Designing a nanobody against a Halomicrobium zhouii protein

How do you grip a surface made of a beta strand, loops and bits of helix? Its backbone and polar side chains give up water only reluctantly unless they get hydrogen bonds in return, while its oily side chains need partners of matching shape. That is our problem with the halobacterial output domain-containing protein from Halomicrobium zhouii.

Here is the target: MLHTQPMERPVDRVLAAVAAAEETDLLSLQPPLGDVVDADALNALVSGSQDRAGADVTVQFTYRGHDVTVGPDGDVELQ

And here is our starting nanobody: QVQLVESGGGLVRPGGSLRLSCAASGSIFRDFNLGWYRQAPGKQRELVARITSGGSTNYADSVKGRFTISRDNAKNAVYLQMNSLKPEDTAVYYCNADNNLPVIISYWGQGTQVTVSS

The predicted pose of the binder on its target:
Amino acid sequence: MLHTQPMERPVDRVLAAVAAAEETDLLSLQPPLGDVVDADALNALVSGSQDRAGADVTVQFTYRGHDVTVGPDGDVELQ
Amino acid sequence: QVQLVESGGGLVRPGGSLRLSCAASGSIFRDFNLGWYRQAPGKQRELVARITSGGSTNYADSVKGRFTISRDNAKNAVYLQMNSLKPEDTAVYYCNADNNLPVIISYWGQGTQVTVSS
């Protein structure tokens, strides 16, 4: 394959949304999102999105002063 | 993985009663906060009732005195007793469970329809 598009991870979607909202560079965002969102939260997002028999899942947390909501389809909302 | 299954919805006349049930499978249920939300056509989903892991309850103003939420941790179940039903209570009712931590993971059922009509 001449190129591969990396799988869009929930972490990457959140960072992109926050960087856009703050009009800043992704590399300047601290702390790392991984310090805020643990593996259980990430697994819940993946399981809900990929398992039609499972419950729909949302994940909510505060990051850099934003109230972040990640829905079952991976959509990110900031407040 | 957590699965939530609602039951007890249906068609009822104004002034009638229904009891909704939600059964959870998977993770430990007793440490979760549980709730019922509803969504009518063309409206945003709204909180109806919530019961914390410690047993404290909160209700939307529109249902206070008419609806009662309860939980049975031994059966991994949450219930909504709905009395004195009104046409404005017509909605899809969703069961919800969350872990009430700084990172909130919320699980939702598929919903059960409640229709209050003559």

The structures are models, so every effect on binding is a prediction rather than a measurement. Numbering runs sequentially along each chain, without an antibody scheme.

At the outset, the nanobody's third binding loop, CDR3, lies along the target strand from D56 to F61. Binder I104, S106 and framework residue W108 pair their backbones with target Q60, T58 and D56, and binder Q3 hydrogen-bonds to the backbone of target A53. In each round we swap residues in the best design so far, the template, and compare the result with it.

Round 1. We begin with I104P, at a binder isoleucine whose backbone hydrogen-bonds with that of target Q60. The variant ranks worse, so we keep the template. No reliable binding arrangement emerges. Proline has no amide hydrogen to donate and restricts the backbone, so it probably disrupts the strand pairing.

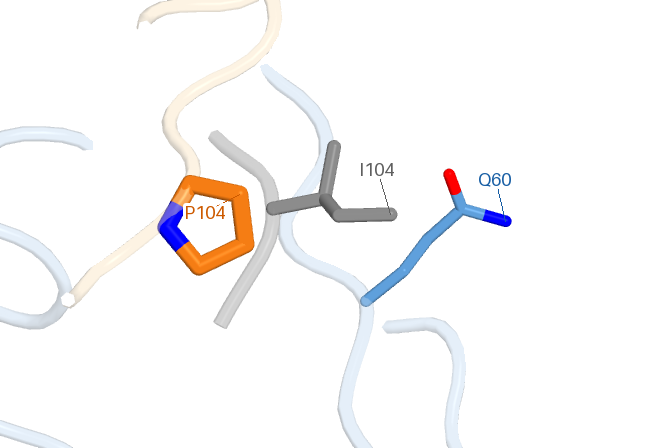
I104P on the template's pose near target Q60, with the old side chain gray, the new one orange and the target blue. Throughout, dashed lines are the polar contacts of just the one model drawn; some don't hold up in repeat predictions, and the text doesn't count them.

Round 2. Next come P102Y and I104N. Binder P102 only grazes target Q60 and F61, while I104 pairs with Q60. Together the swaps are computed to be unfavorable, and the nanobody cannot be placed with confidence. Asparagine generally suits strands less well than isoleucine, which may matter, but we cannot separate its effect from the tyrosine's.

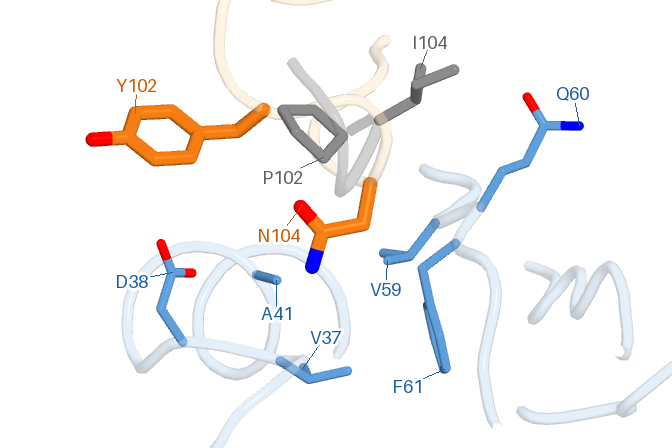
P102Y and I104N on the template's pose, with target V37, Q60 and F61.

Round 3. Now take I105E with S106Y. Binder I105 rests against target A41 and A44, and S106 pairs backbones with target T58. This variant is expected to be a weaker binder, and its contacts are uncertain. A charge pressed against alanines would lose water without compensation, although the bulky tyrosine could also contribute.

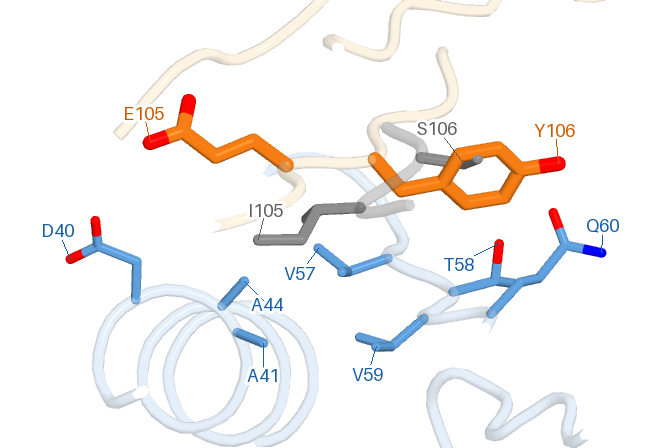
I105E and S106Y on the template's pose, with target A41, A44 and T58.

Round 4. What about I105T alone, at that same contact with target A41 and A44? It is predicted to be damaging, with no dependable pose. Threonine keeps isoleucine's branching but is shorter and carries a hydroxyl, so I infer that this spot needs nonpolar bulk.

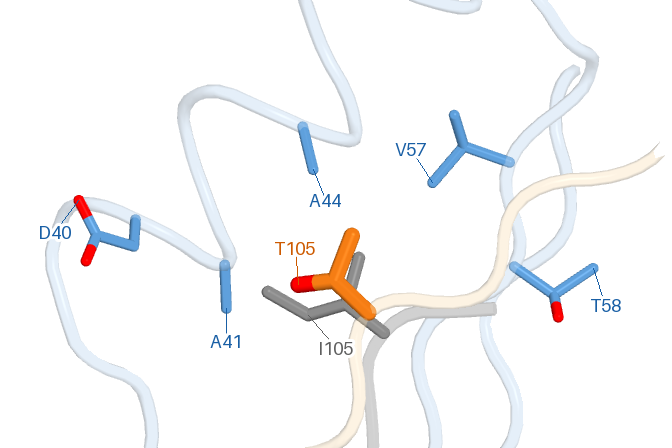
I105T on the template's pose, near target A41, A44 and V57.

Round 5. Here I105S accompanies Y107V. The binder's isoleucine touches target A41 and A44, and its tyrosine lies against target A55 and V57. The pair ranks worse and leaves the binding geometry unresolved. Both side chains shrink, so lost packing at either position is a plausible cause.

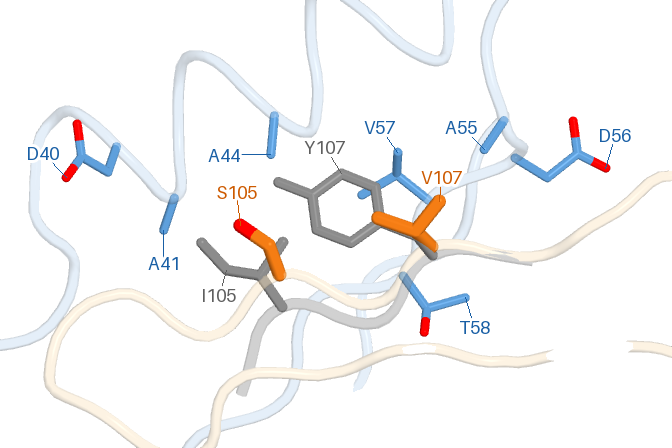
I105S and Y107V on the template's pose, with target A41, A44, A55 and V57.

Round 6. We combine P102G with S106R, replacing the proline that brushes target Q60 and F61 and the serine paired with target T58. The result is computed to be unfavorable. Without a trustworthy pose we can only speculate that glycine loosens the loop or that arginine fits poorly along the strand.

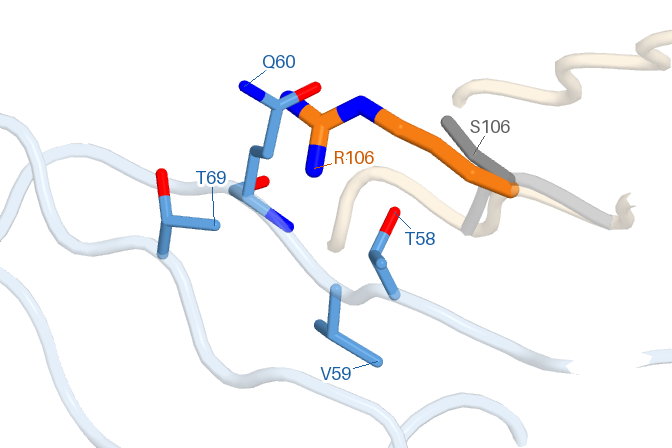
S106R on the template's pose, near target T58, Q60 and T69.

Round 7. The swaps are P102R and Y107F. Binder P102 skims target Q60 and F61, and Y107 leans on target A55 and V57. This combination ranks better and becomes the template. R102 remains peripheral, and F107 keeps the tyrosine's partners. Nearby, binder V103 gains packing against target V37, and binder I105 against target L45. Dropping the hydroxyl or releasing the proline's constraint may let the loop settle against these nonpolar residues, but neither swap is tested alone.

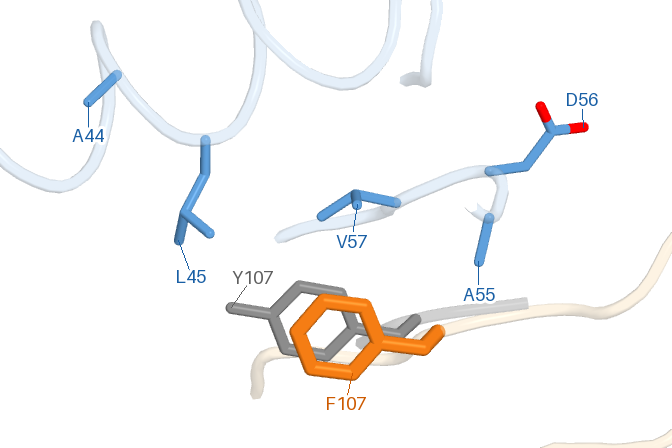
Y107F with target L45, A55 and V57.

Round 8. On that template we try I104L, where the binder's backbone pairs with target Q60. The variant is expected to be a far weaker binder, and no convincing complex forms in the model. Leucine lacks isoleucine's strand-favoring branch next to the backbone, but the contacts do not explain so large an effect.

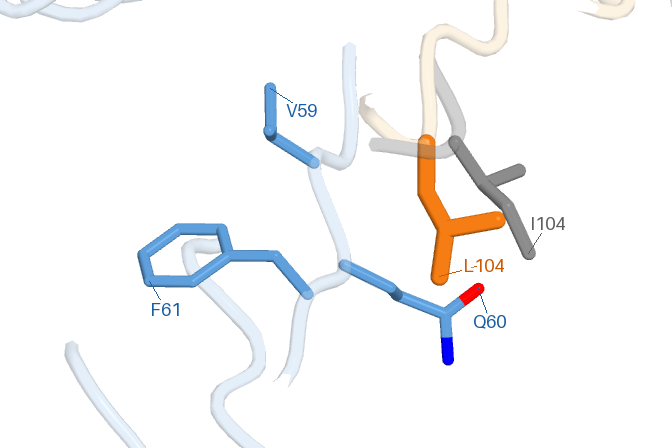
I104L on the template's pose, with target V59, Q60 and F61.

Round 9. Now F32W joins I104K. Binder F32, in CDR1, has no persistent target contact, and I104 pairs with target Q60. The swaps are predicted to be highly advantageous, and both are carried forward. K104 keeps the backbone pairing, so a branched side chain is not essential here, and W32 still makes no lasting contact. Lysine might suit an exposed position on this acidic target, or tryptophan might support the loop from within. The contacts leave the gain unexplained.

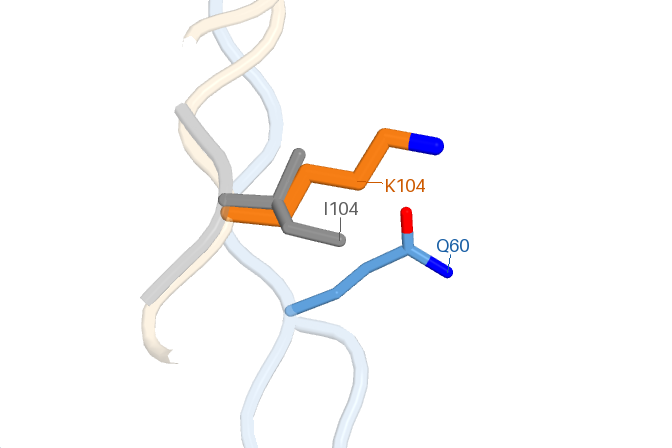
I104K beside target Q60.

Round 10. Consider V103T with I105M. In the current template, binder V103 sits against target V37 and F61, and I105 against target L45. The variant ranks far worse, and its position on the target is uncertain. Threonine brings a hydroxyl into an oily contact, while methionine trades a compact shape for a flexible one. Either could spoil the fit.

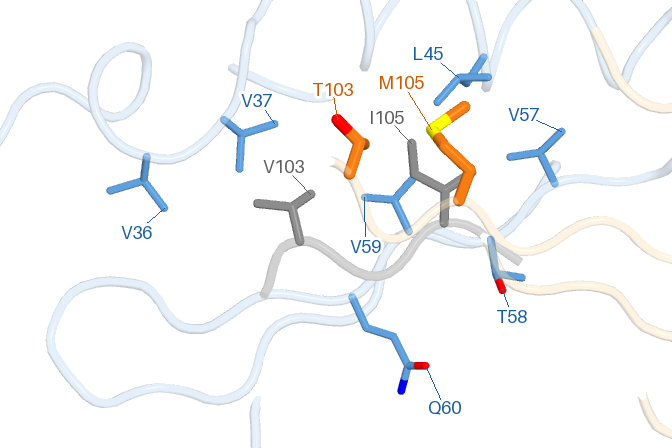
V103T and I105M on the template's pose, with target V37, L45 and V59.

Round 11. This time I105M comes with F107I. The old isoleucine meets target L45, and the phenylalanine covers target A55 and V57. The combination is computed to be strongly unfavorable, with no pose we can trust. Both replacements are hydrophobic, which suggests that shape matters as well as oiliness at one or both positions.

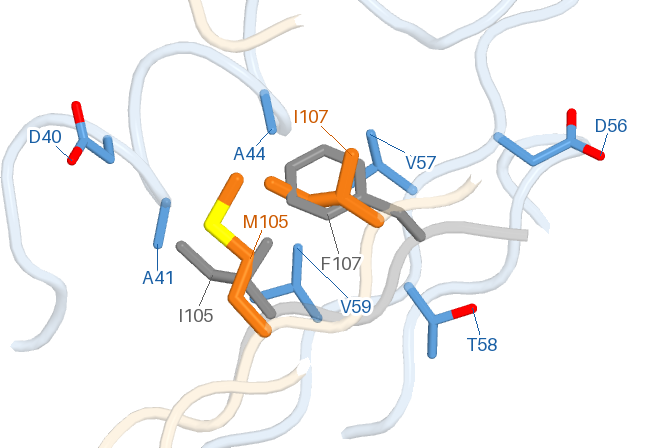
I105M and F107I with target A41, A44 and V57.

Round 12. We turn to S106R and F107L, changing the serine paired with target T58 and the ring lying on target A55 and V57. A much weaker binder is expected, and the new contacts cannot be assigned reliably. Leucine may not replace a flat ring, or arginine, also present in round 6, may be hard to accommodate.

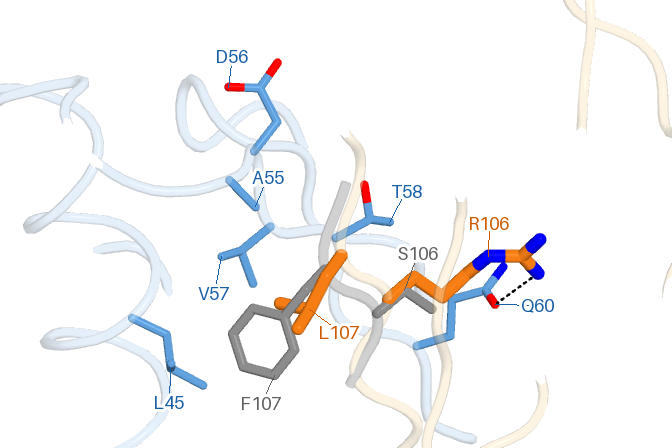
S106R and F107L with target A55, V57, T58 and Q60.

Round 13. The single swap I105G removes the binder side chain that touches target L45. It is predicted to be severely damaging, and the model finds no assured placement. Glycine supplies no side-chain packing and frees the backbone, so this agrees with our inference from threonine that the position needs nonpolar bulk.

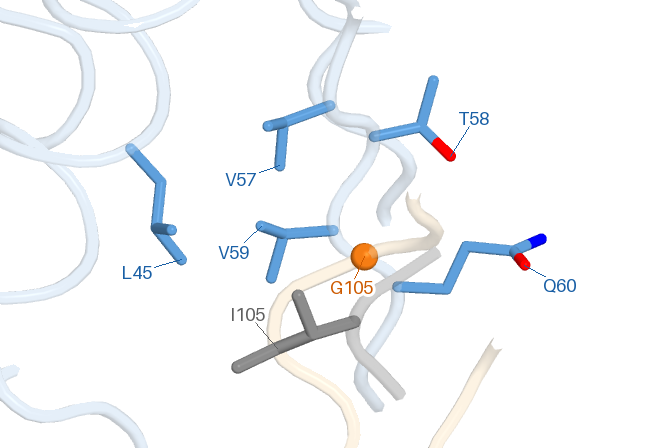
I105G on the template's pose, near target L45, V57 and V59.

Round 14. Next we pair V103Y with I105S. The binder's valine contacts target V37 and F61, and its isoleucine contacts target L45. The design ranks far worse, with no clear binding mode. Given rounds 4 and 13, a small polar serine could account for this by itself, so we learn little about the tyrosine.

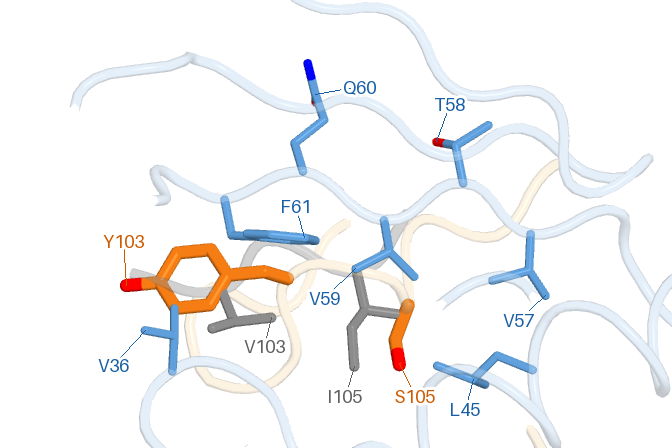
V103Y and I105S on the template's pose, with target V36, L45 and F61.

Round 15. K104N and S106W change the binder residues whose backbones pair with target Q60 and T58. These swaps are computed to be very unfavorable, and the pose is in doubt. Both new residues could in principle make the same backbone bonds, so asparagine's low strand preference or tryptophan's bulk may be responsible.

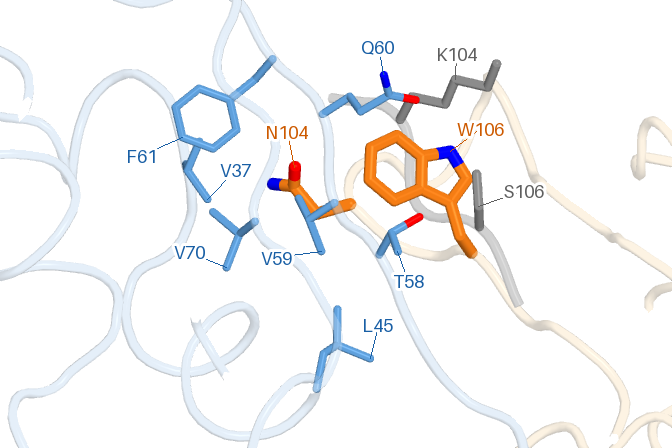
K104N and S106W on the template's pose, with target T58, V59 and Q60.

Round 16. With N100G we alter a CDR3 asparagine that has no sustained contact with the target. The variant is expected to be a stronger binder and becomes the template. G100 makes no regular contact either, and binder Q3 loses its hydrogen bond to target A53. The contacts therefore do not explain the gain, though glycine may ease a turn in the loop.

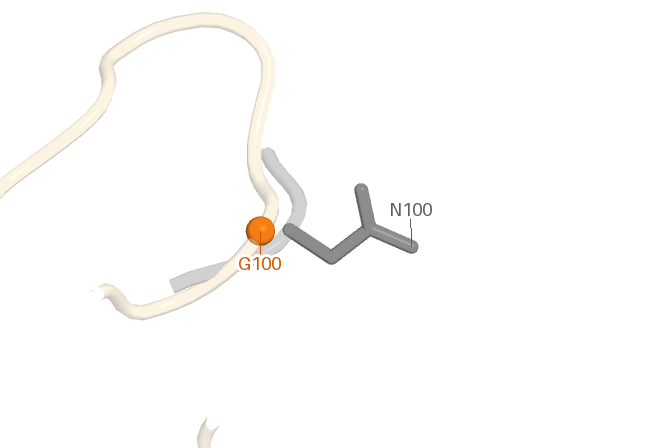
N100G, with no target residue close enough to be drawn.

Round 17. Now come V103L and S106L, at the valine touching target V37 and F61 and the serine paired with target T58. The combination ranks far worse. Yet L103 keeps the valine's partners, and L106 keeps the backbone bond while adding packing against target T58 and Q60. Crowding by either leucine is possible, but the contacts show no cause. Added contact need not mean a better design.

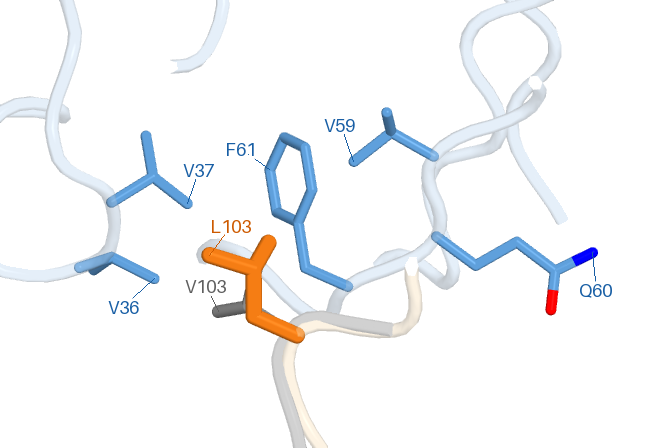
V103L with target V36, V37 and F61.

Round 18. We try S106H by itself, again at the serine paired with target T58. It is predicted to be highly damaging, and the template stays. The pose shifts: binder H106 now pairs backbones with target V76 and L78 and rests against E77, while binder V103 loses target F61. A larger side chain here seems to disfavor the original strand alignment.

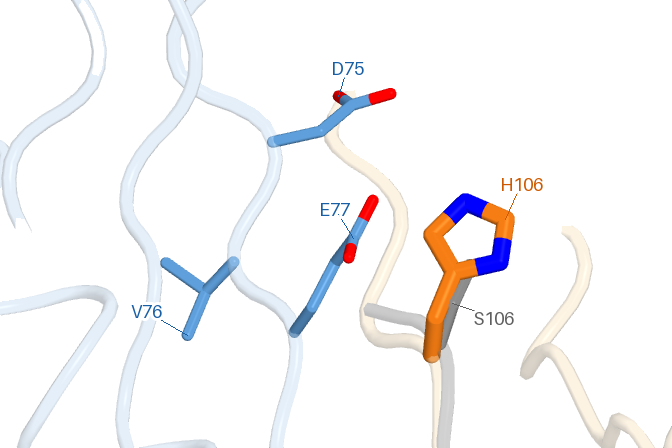
S106H with the old binder laid onto the new pose, near target D75, V76 and E77.

The best design overall is the one from round 16, carrying F32W, N100G, P102R, I104K and Y107F. It ranks far better than the start, although its predicted interface is only moderately confident.

Here is its sequence: QVQLVESGGGLVRPGGSLRLSCAASGSIFRDWNLGWYRQAPGKQRELVARITSGGSTNYADSVKGRFTISRDNAKNAVYLQMNSLKPEDTAVYYCNADNGLRVKISFWGQGTQVTVSS

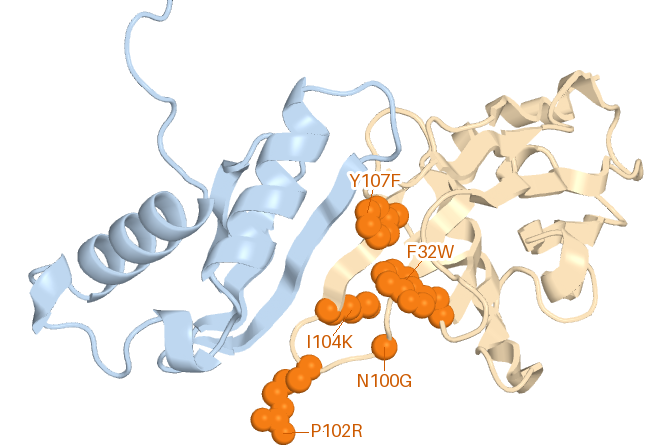
The whole final complex, with the target pale blue, the binder pale orange and the side chains that differ from the start as orange spheres.

So what does this target want? The predictions favor a binder that lays a strand alongside its own. Binder K104, S106 and W108 pair backbones with target Q60, T58 and D56, and W108 also rests on D56 and hydrogen-bonds to T58. At the edge, binder Q1 touches target R52, and binder V2 pairs with target A55.

Between the strand-pairing residues, the predictions favor well-fitted nonpolar side chains: valine at binder position 103 against target V37 and F61, isoleucine at 105 against target L45, and an aromatic ring at 107 against target A55 and V57. The evidence is firmest at 105, because 103 and 107 change only alongside other swaps. They also favor a small serine at 106 and glycine at 100. Lysine at 104 is supported only together with W32, and arginine at 102 only together with F107.

As for what to avoid, the models argue against proline or leucine at 104, small or polar residues at 105, larger side chains at 106 and, less certainly, losing the ring at 107. They favor keeping the paired strand and its nonpolar face intact while exploring the positions around them.